# Pairing a small binder with the MqsA-family antitoxin of Thermophilibacter provencensis

## The target and its site

The target is a type II toxin-antitoxin system antitoxin of the MqsA family, from Thermophilibacter provencensis; the sequence used may be one domain of it. Antitoxins of this kind neutralise a partner toxin.

Target sequence: MFCPECGAELRETCETMREAYRGEEFFIEGIRHNQCDSCGEYMIDINDEVELTRRIHEEYARRHDLLSPAEIRSIRTSLGVSQKQFEVMLGVSSPTVSRWETGYMQQTLMADNLMRLVGQVPGAATLLMRRASVTPRKTPVIDFPPGPGASPAREA

The site combines three surfaces. Strand residues E19, Y21, E41, Y42 and M43 lie near the N-terminal loop that holds F2, P4 and E5. A helix contributes I46, E49, L52, T53, I56 and H57. R22, R99, Y104 and M105 complete one edge. The site is therefore greasy in places, with a marked cluster of acids: E5, E19, E41 and E49.

The binder is a 79-residue minibinder.

Starting design: MRDYEGMSEEELDEAIEELQEEALRKGLLLTVSEDEEGYTFTLKVRSPDGTFRPKRVFAVRAKTKAEGLREVREFLARL

Co-folded model of the target and the binder:
Amino acid sequence: MFCPECGAELRETCETMREAYRGEEFFIEGIRHNQCDSCGEYMIDINDEVELTRRIHEEYARRHDLLSPAEIRSIRTSLGVSQKQFEVMLGVSSPTVSRWETGYMQQTLMADNLMRLVGQVPGAATLLMRRASVTPRKTPVIDFPPGPGASPAREA
Amino acid sequence: MRDYEGMSEEELDEAIEELQEEALRKGLLLTVSEDEEGYTFTLKVRSPDGTFRPKRVFAVRAKTKAEGLREVREFLARL
Repeated sequence: MFCPECGAELRETCETMREAYRGEEFFIEGIRHNQCDSCGEYMIDINDEVELTRRIHEEYARRHDLLSPAEIRSIRTSLGVSQKQFEVMLGVSSPTVSRWETGYMQQTLMADNLMRLVGQVPGAATLLMRRASVTPRKTPVIDFPPGPGASPAREA
Repeated sequence: MRDYEGMSEEELDEAIEELQEEALRKGLLLTVSEDEEGYTFTLKVRSPDGTFRPKRVFAVRAKTKAEGLREVREFLARL
């Protein structure tokens, strides 16, 4: 395999990769890629690129105390909303929430702060659901008893 | 499979544009460059939010546009 930039032969390797992301440097071990030792470019299989990206995002989130993909999913599922509903509530495009929850996209600090408020501040989620005309797909865990006249039990 | 070898130059350019749109739907940027020896077809993973530079996941040197289109088409079909 030859480098498309300079024509030198590429070397398959799993050597540590140095990647710049949002003005910081990251050193990611064990990702298969094809390195050009002449010009410094590389080629990477698409599945290995997905993993490289996820690892950079994971380390960035650790450095900056951002919510992990699992924590974002936990906030959303606790509210009983789908990924699409969460996107409407937060004002982000589809499929942003899916990409956050898989780690393929890193949320901005503003989105991170908003999700923390939604998960921790009483009434914040309700406000956003009302503004966005979102109805939860699952009944929230009991903080309030159901009102009189609730629908028949098997759908409960 | 499309038969690119029988196409006119205009039809080949149209096929490149169609394949660029298909690649974009898969999150990939297809570029084609020409030099005195032929063409280079390159696919890069596009950053969905623009926060990292595109990363090269496929490249082929081809003597004709038809050859390059076939190679890219086969790559995209395996995804």

Its third strand and the loop before it made most of the contacts. Binding effects here were predicted by scoring modelled complexes; neither the structures nor the outcomes were measured.

## Strand 3 beside I44 and I46

The first variant was V57->L. In the starting template, the binder's V57 sat in strand 3 against the target's I44 and I46. The modelled interface deteriorated badly, and the template was kept. The model did not place L57 reliably, so there are no contacts to explain the result; leucine is as greasy as valine, and lost hydrophobicity is an unlikely cause.

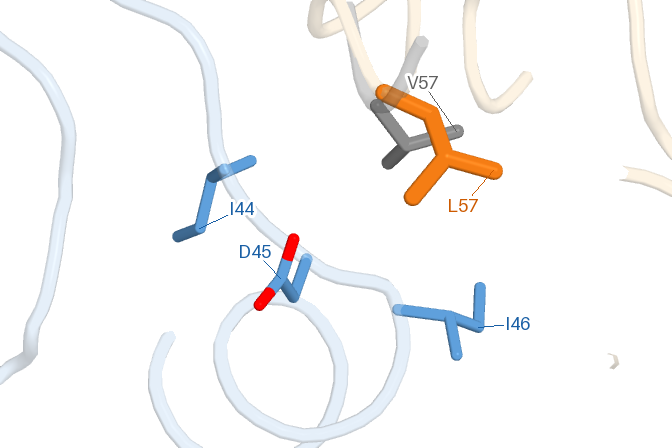
V57->L beside the target's I44, D45 and I46, with the old side chain in gray, the new one in orange and the target's residues in blue. The close-ups each come from a single predicted structure, whose polar contacts are dashed; some don't hold up in repeat predictions, and the text doesn't count them.

## The loop before strand 3

The next variant carried F52->K. F52, in the binder's loop, rested against T53 on the target helix. The variant was predicted to bind worse, so F52 stayed. This was despite a longer list of contacts: K52 touched Y21 and T53, hydrogen-bonded to T53 and formed a salt bridge with E49, while the binder's K55 gained a salt bridge with E19 and a hydrogen bond to Y42 but left L52. One likely reason is that a charged side chain gave up the greasy surface phenylalanine offered here.

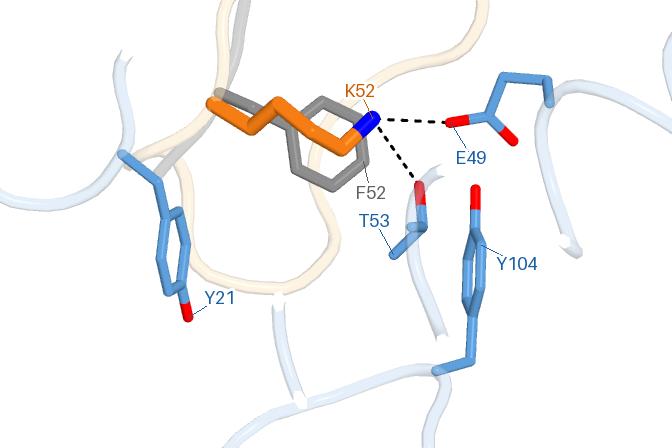
F52->K near the target's Y21, E49, T53 and Y104.

D49->N came next, in the same loop, where D49 touched the target's M105. Predicted affinity decreased, and the aspartate was retained. N49 made only slight contact with R22 and M105, even as F52 reached I56 and K55 paired with E19. Asparagine is close to aspartate in size but uncharged, so the missing negative charge near R22 may have mattered.

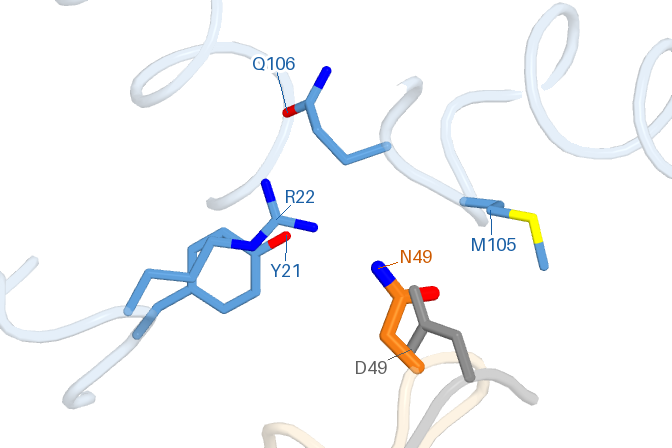
D49->N near the target's Y21, R22, M105 and Q106.

One residue earlier, P48->D replaced a proline that lay against the target's Y104. The predicted effect was close to neutral, and the template did not change. D48 formed a salt bridge with R99, but D49 lost its contact with M105. The new charge pairing perhaps offset what was given up.

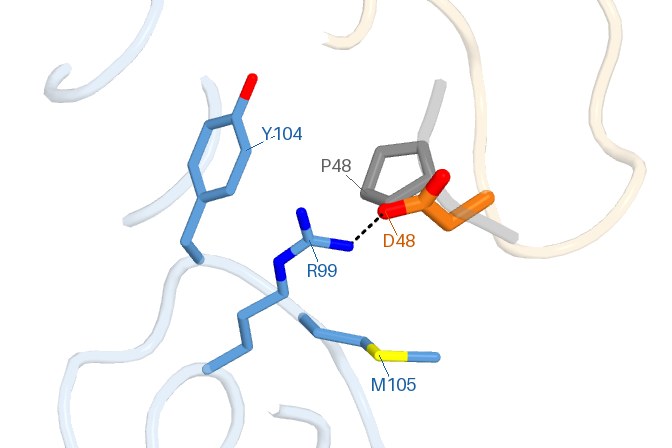
P48->D near the target's R99, Y104 and M105.

## Strand 1

L28->E changed a residue in the binder's first strand that had no lasting contact with the target. The variant was predicted to bind far worse, and L28 was kept. E28 had no reliable modelled placement, so the contacts cannot explain the loss. An acid in place of a greasy side chain may have disturbed the binder itself, but that is only an inference.

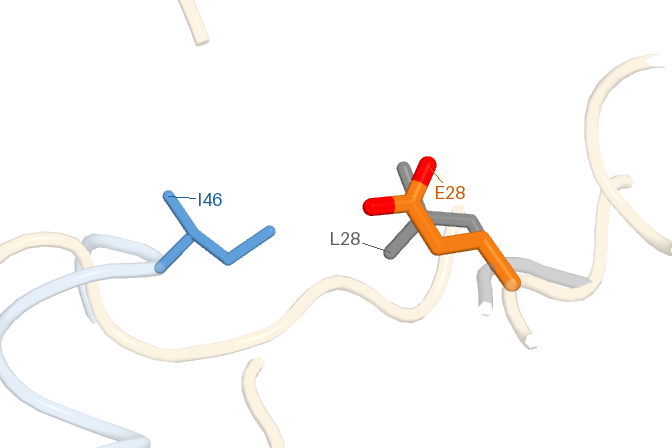
L28->E, with the variant laid onto the earlier design's pose, and the target's I46.

## Positions 52 and 49 in the loop

F52->M returned to the loop residue that had touched only T53. The modelled interface improved, and M52 was carried forward into a new template. The methionine reached Y21, T53, I56 and H57, and K55 gained a salt bridge with E19. Methionine is greasy and flexible, which probably let it follow this mixed surface of strand and helix more fully than phenylalanine had.

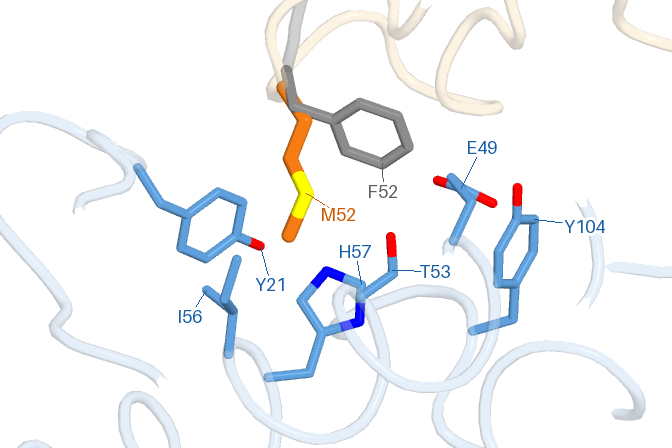
F52->M near the target's Y21, E49, T53, I56, H57 and Y104.

M52->W then tested a large aromatic side chain in place of the methionine and its four neighbours. Predicted affinity was essentially unchanged, so M52 stayed in the template. W52 kept Y21 and T53 and added Y104, but it no longer touched I56 or H57. Two salt bridges also disappeared, D49 with R22 and K55 with E19. The tryptophan's broad greasy surface may have compensated for these losses.

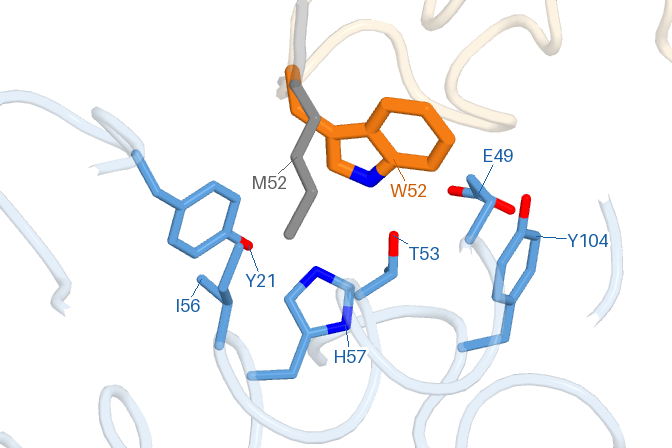
M52->W near the target's Y21, E49, T53, I56, H57 and Y104.

The following variant was D49->T. In the M52 template, D49 formed a salt bridge with the target's R22 and also touched M105. The predicted effect was strongly negative, and D49 was kept. T49 still met M105 but had no charge to pair with R22. Together with the weaker result for asparagine, this suggests that the acid itself is useful here.

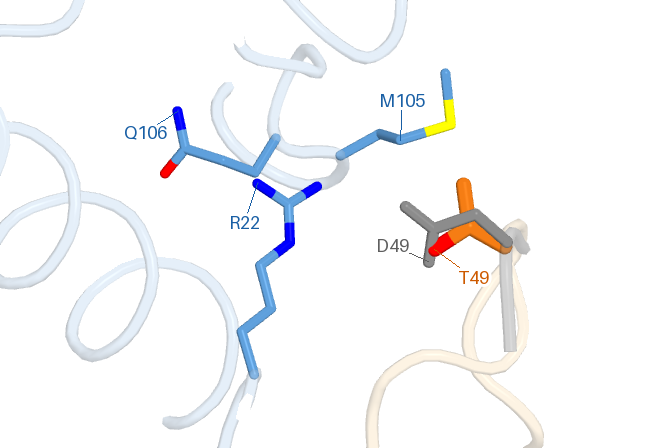
D49->T near the target's R22, M105 and Q106.

## The acidic patch and the loop around it

R56->Y altered the centre of strand 3. R56 touched P4, E5 and M43, formed salt bridges with E5 and E41, and shared a backbone-to-backbone hydrogen bond with I44. The variant was predicted to bind better, and Y56 joined M52 in the template. Y56 kept the backbone bond, touched P4, E5, E41 and M43, and hydrogen-bonded to E5. Nearby, T40, A59 and R61 of the binder all met the target's F2, while K55 left E49 and A59 left P4. An aromatic ring probably suits the greasy P4 and M43 well enough to outweigh two lost salt bridges.

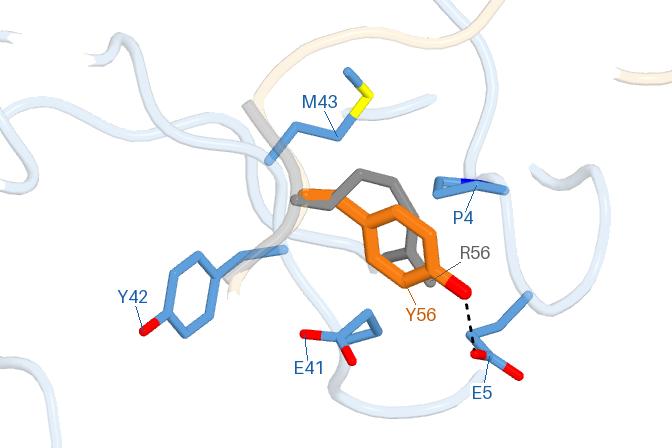
R56->Y near the target's P4, E5, E41, Y42 and M43.

P48->S went back to the loop proline, which in this template touched both R99 and Y104. The variant was predicted to bind worse, and P48 remained. S48 made only faint contact with R99, Y104 and M105. T51 gained Y21, but D49 lost M105, M52 lost H57 and F75 lost I46. Serine is small and polar, offering neither proline's greasy surface nor the charge that aspartate had brought to R99.

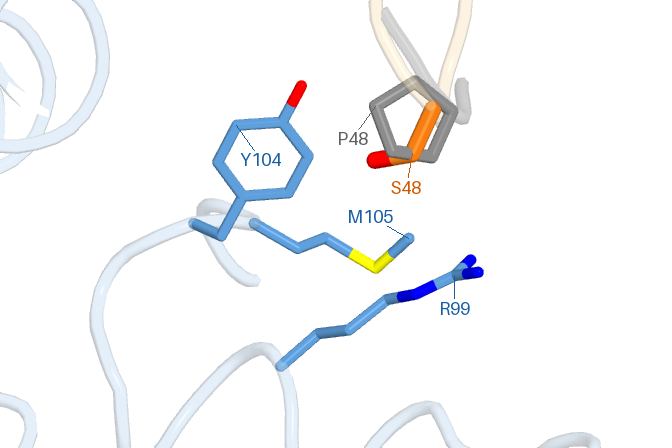
P48->S near the target's R99, Y104 and M105.

R53->K exchanged one basic loop residue for another. R53 formed salt bridges with the target's E19 and E41. The modelled interface neither improved nor deteriorated noticeably, and the arginine was retained. K53 kept the bridge to E41 but not the one to E19, and K55 gained contact with I44. The positive charge, common to both residues, is probably the feature that counts.

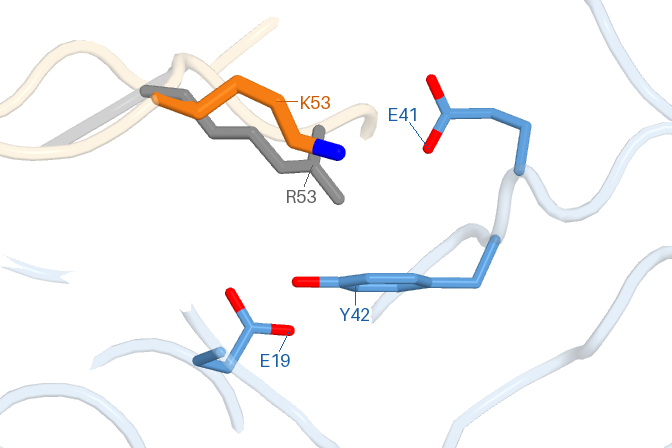
R53->K near the target's E19, E41 and Y42.

Y56->W enlarged the new aromatic residue in strand 3, which was touching P4, E5, E41 and M43 and hydrogen-bonding to E5. Predicted affinity held steady, and Y56 stayed. W56 kept all four neighbours and the backbone hydrogen bond with I44; only the bond to E5 was lost. That bond therefore seems dispensable when a larger aromatic surface takes its place.

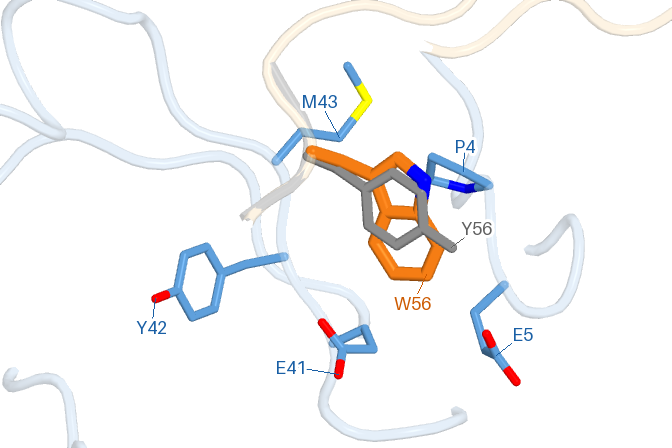
Y56->W near the target's P4, E5, E41, Y42 and M43.

## Around F2 and the periphery

R61->L concerned a strand 3 residue lying against the target's F2. The variant was predicted to bind about as well as the template, which was left as it was. L61 still touched F2, although A59 no longer did. Contact with a greasy phenylalanine does not require a charge, which may be why leucine served equally well.

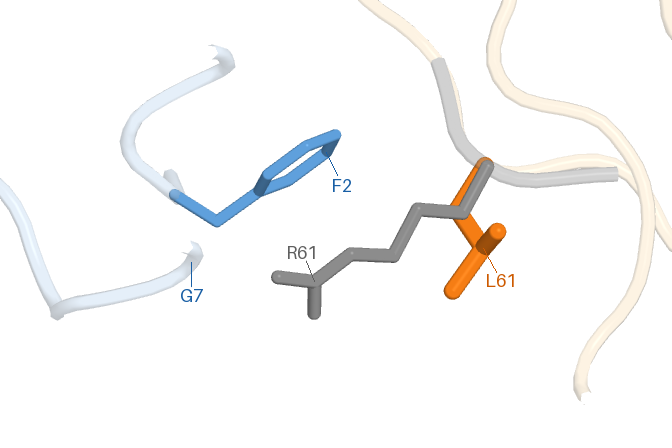
R61->L near the target's F2 and G7.

G6->N changed a binder loop residue with no lasting contact with the target. The predicted effect was negligible, and G6 was kept. N6 made no lasting contact either, which fits a position outside the interface.

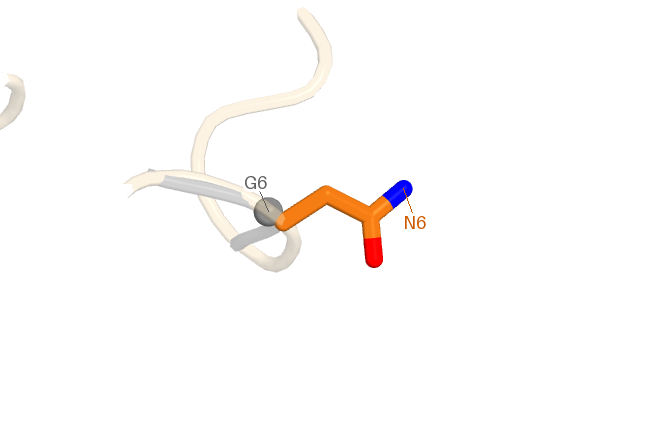
G6->N, with no target residue close enough to be drawn.

V60->I lengthened a strand 3 side chain that only grazed the target's F2. Predicted affinity did not shift appreciably, and V60 remained. I60 grazed F2 in the same way, so the extra carbon apparently found nothing new to touch.

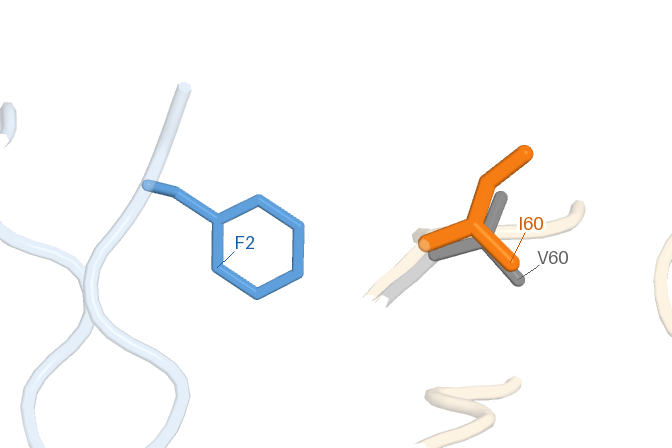
V60->I near the target's F2.

## I44 and I46 revisited

V57->I returned to the strand 3 valine between I44 and I46. The variant was predicted to bind about equally well, and the valine was kept. I57 stayed against I46 but lost I44, and F75 also left I46. Isoleucine and leucine are the same size, so added bulk alone cannot account for the poor result with leucine. Isoleucine does share valine's branching next to the backbone, which may be why it was tolerated, though the two changes were tried in different templates.

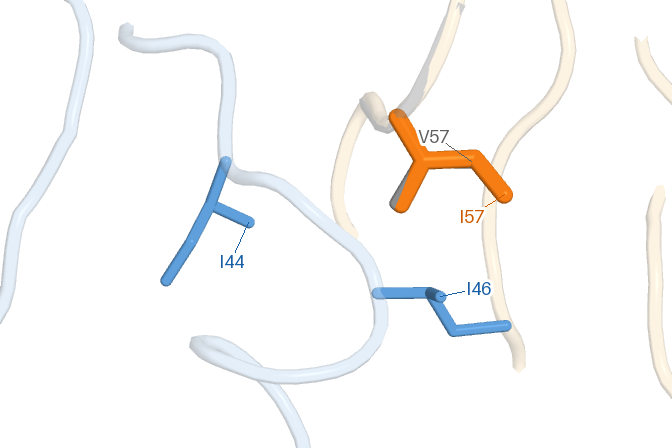
V57->I near the target's I44 and I46.

## The final design

The best design was the starting sequence with F52->M and R56->Y, and it was predicted to bind far better than the start. Its modelled interface was a confident one.

Final design: MRDYEGMSEEELDEAIEELQEEALRKGLLLTVSEDEEGYTFTLKVRSPDGTMRPKYVFAVRAKTKAEGLREVREFLARL

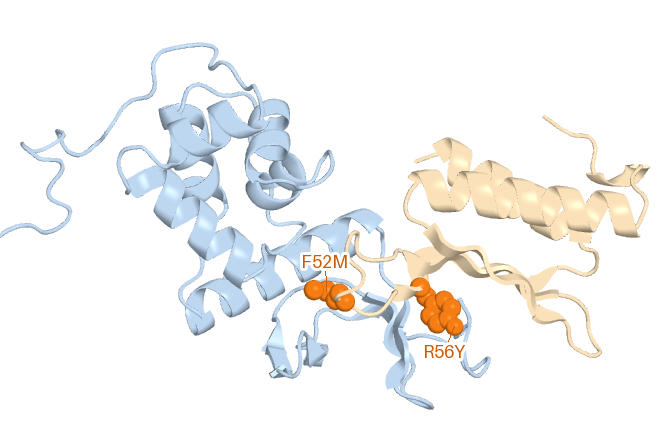
The whole final complex, with the target in pale blue, the binder in pale orange and the side chains that differ from the start as orange spheres.

## What this target wants from a binder

The predictions favor a binder that presents strand 3 and its preceding loop to the target, with greasy and aromatic side chains at the centre and charges placed selectively around them.

Position 56 faces P4, E5, E41 and M43. An aromatic residue is favored there: tyrosine was predicted to improve on arginine, and tryptophan matched tyrosine. Even beside two acids, a basic residue was not the best choice.

Position 52 meets Y21 and the helix around T53, I56 and H57. It calls for a sizeable greasy side chain. Methionine was predicted to be better than phenylalanine, and tryptophan equalled methionine. Lysine is best avoided, even though it found a salt bridge.

Position 49 should stay acidic, near R22 and M105. Both uncharged replacements were predicted to weaken binding, threonine severely. Position 53 should stay basic to meet E41, and either arginine or lysine appears to serve.

Position 48, beside R99 and Y104, accepted proline or aspartate, but serine looked unfavorable. Position 57, against I44 and I46, accepted valine or isoleucine; leucine is best avoided, for reasons the models leave unclear. Position 61 needs only some contact with F2, and arginine and leucine did equally well.

Finally, residues away from the target are not all free to change. G6 tolerated asparagine, but an acid at L28 carried a large predicted penalty. Contact counts can mislead too: lysine at 52 gained partners and still ranked lower, so the kind of surface offered seems to matter more than the number of neighbours.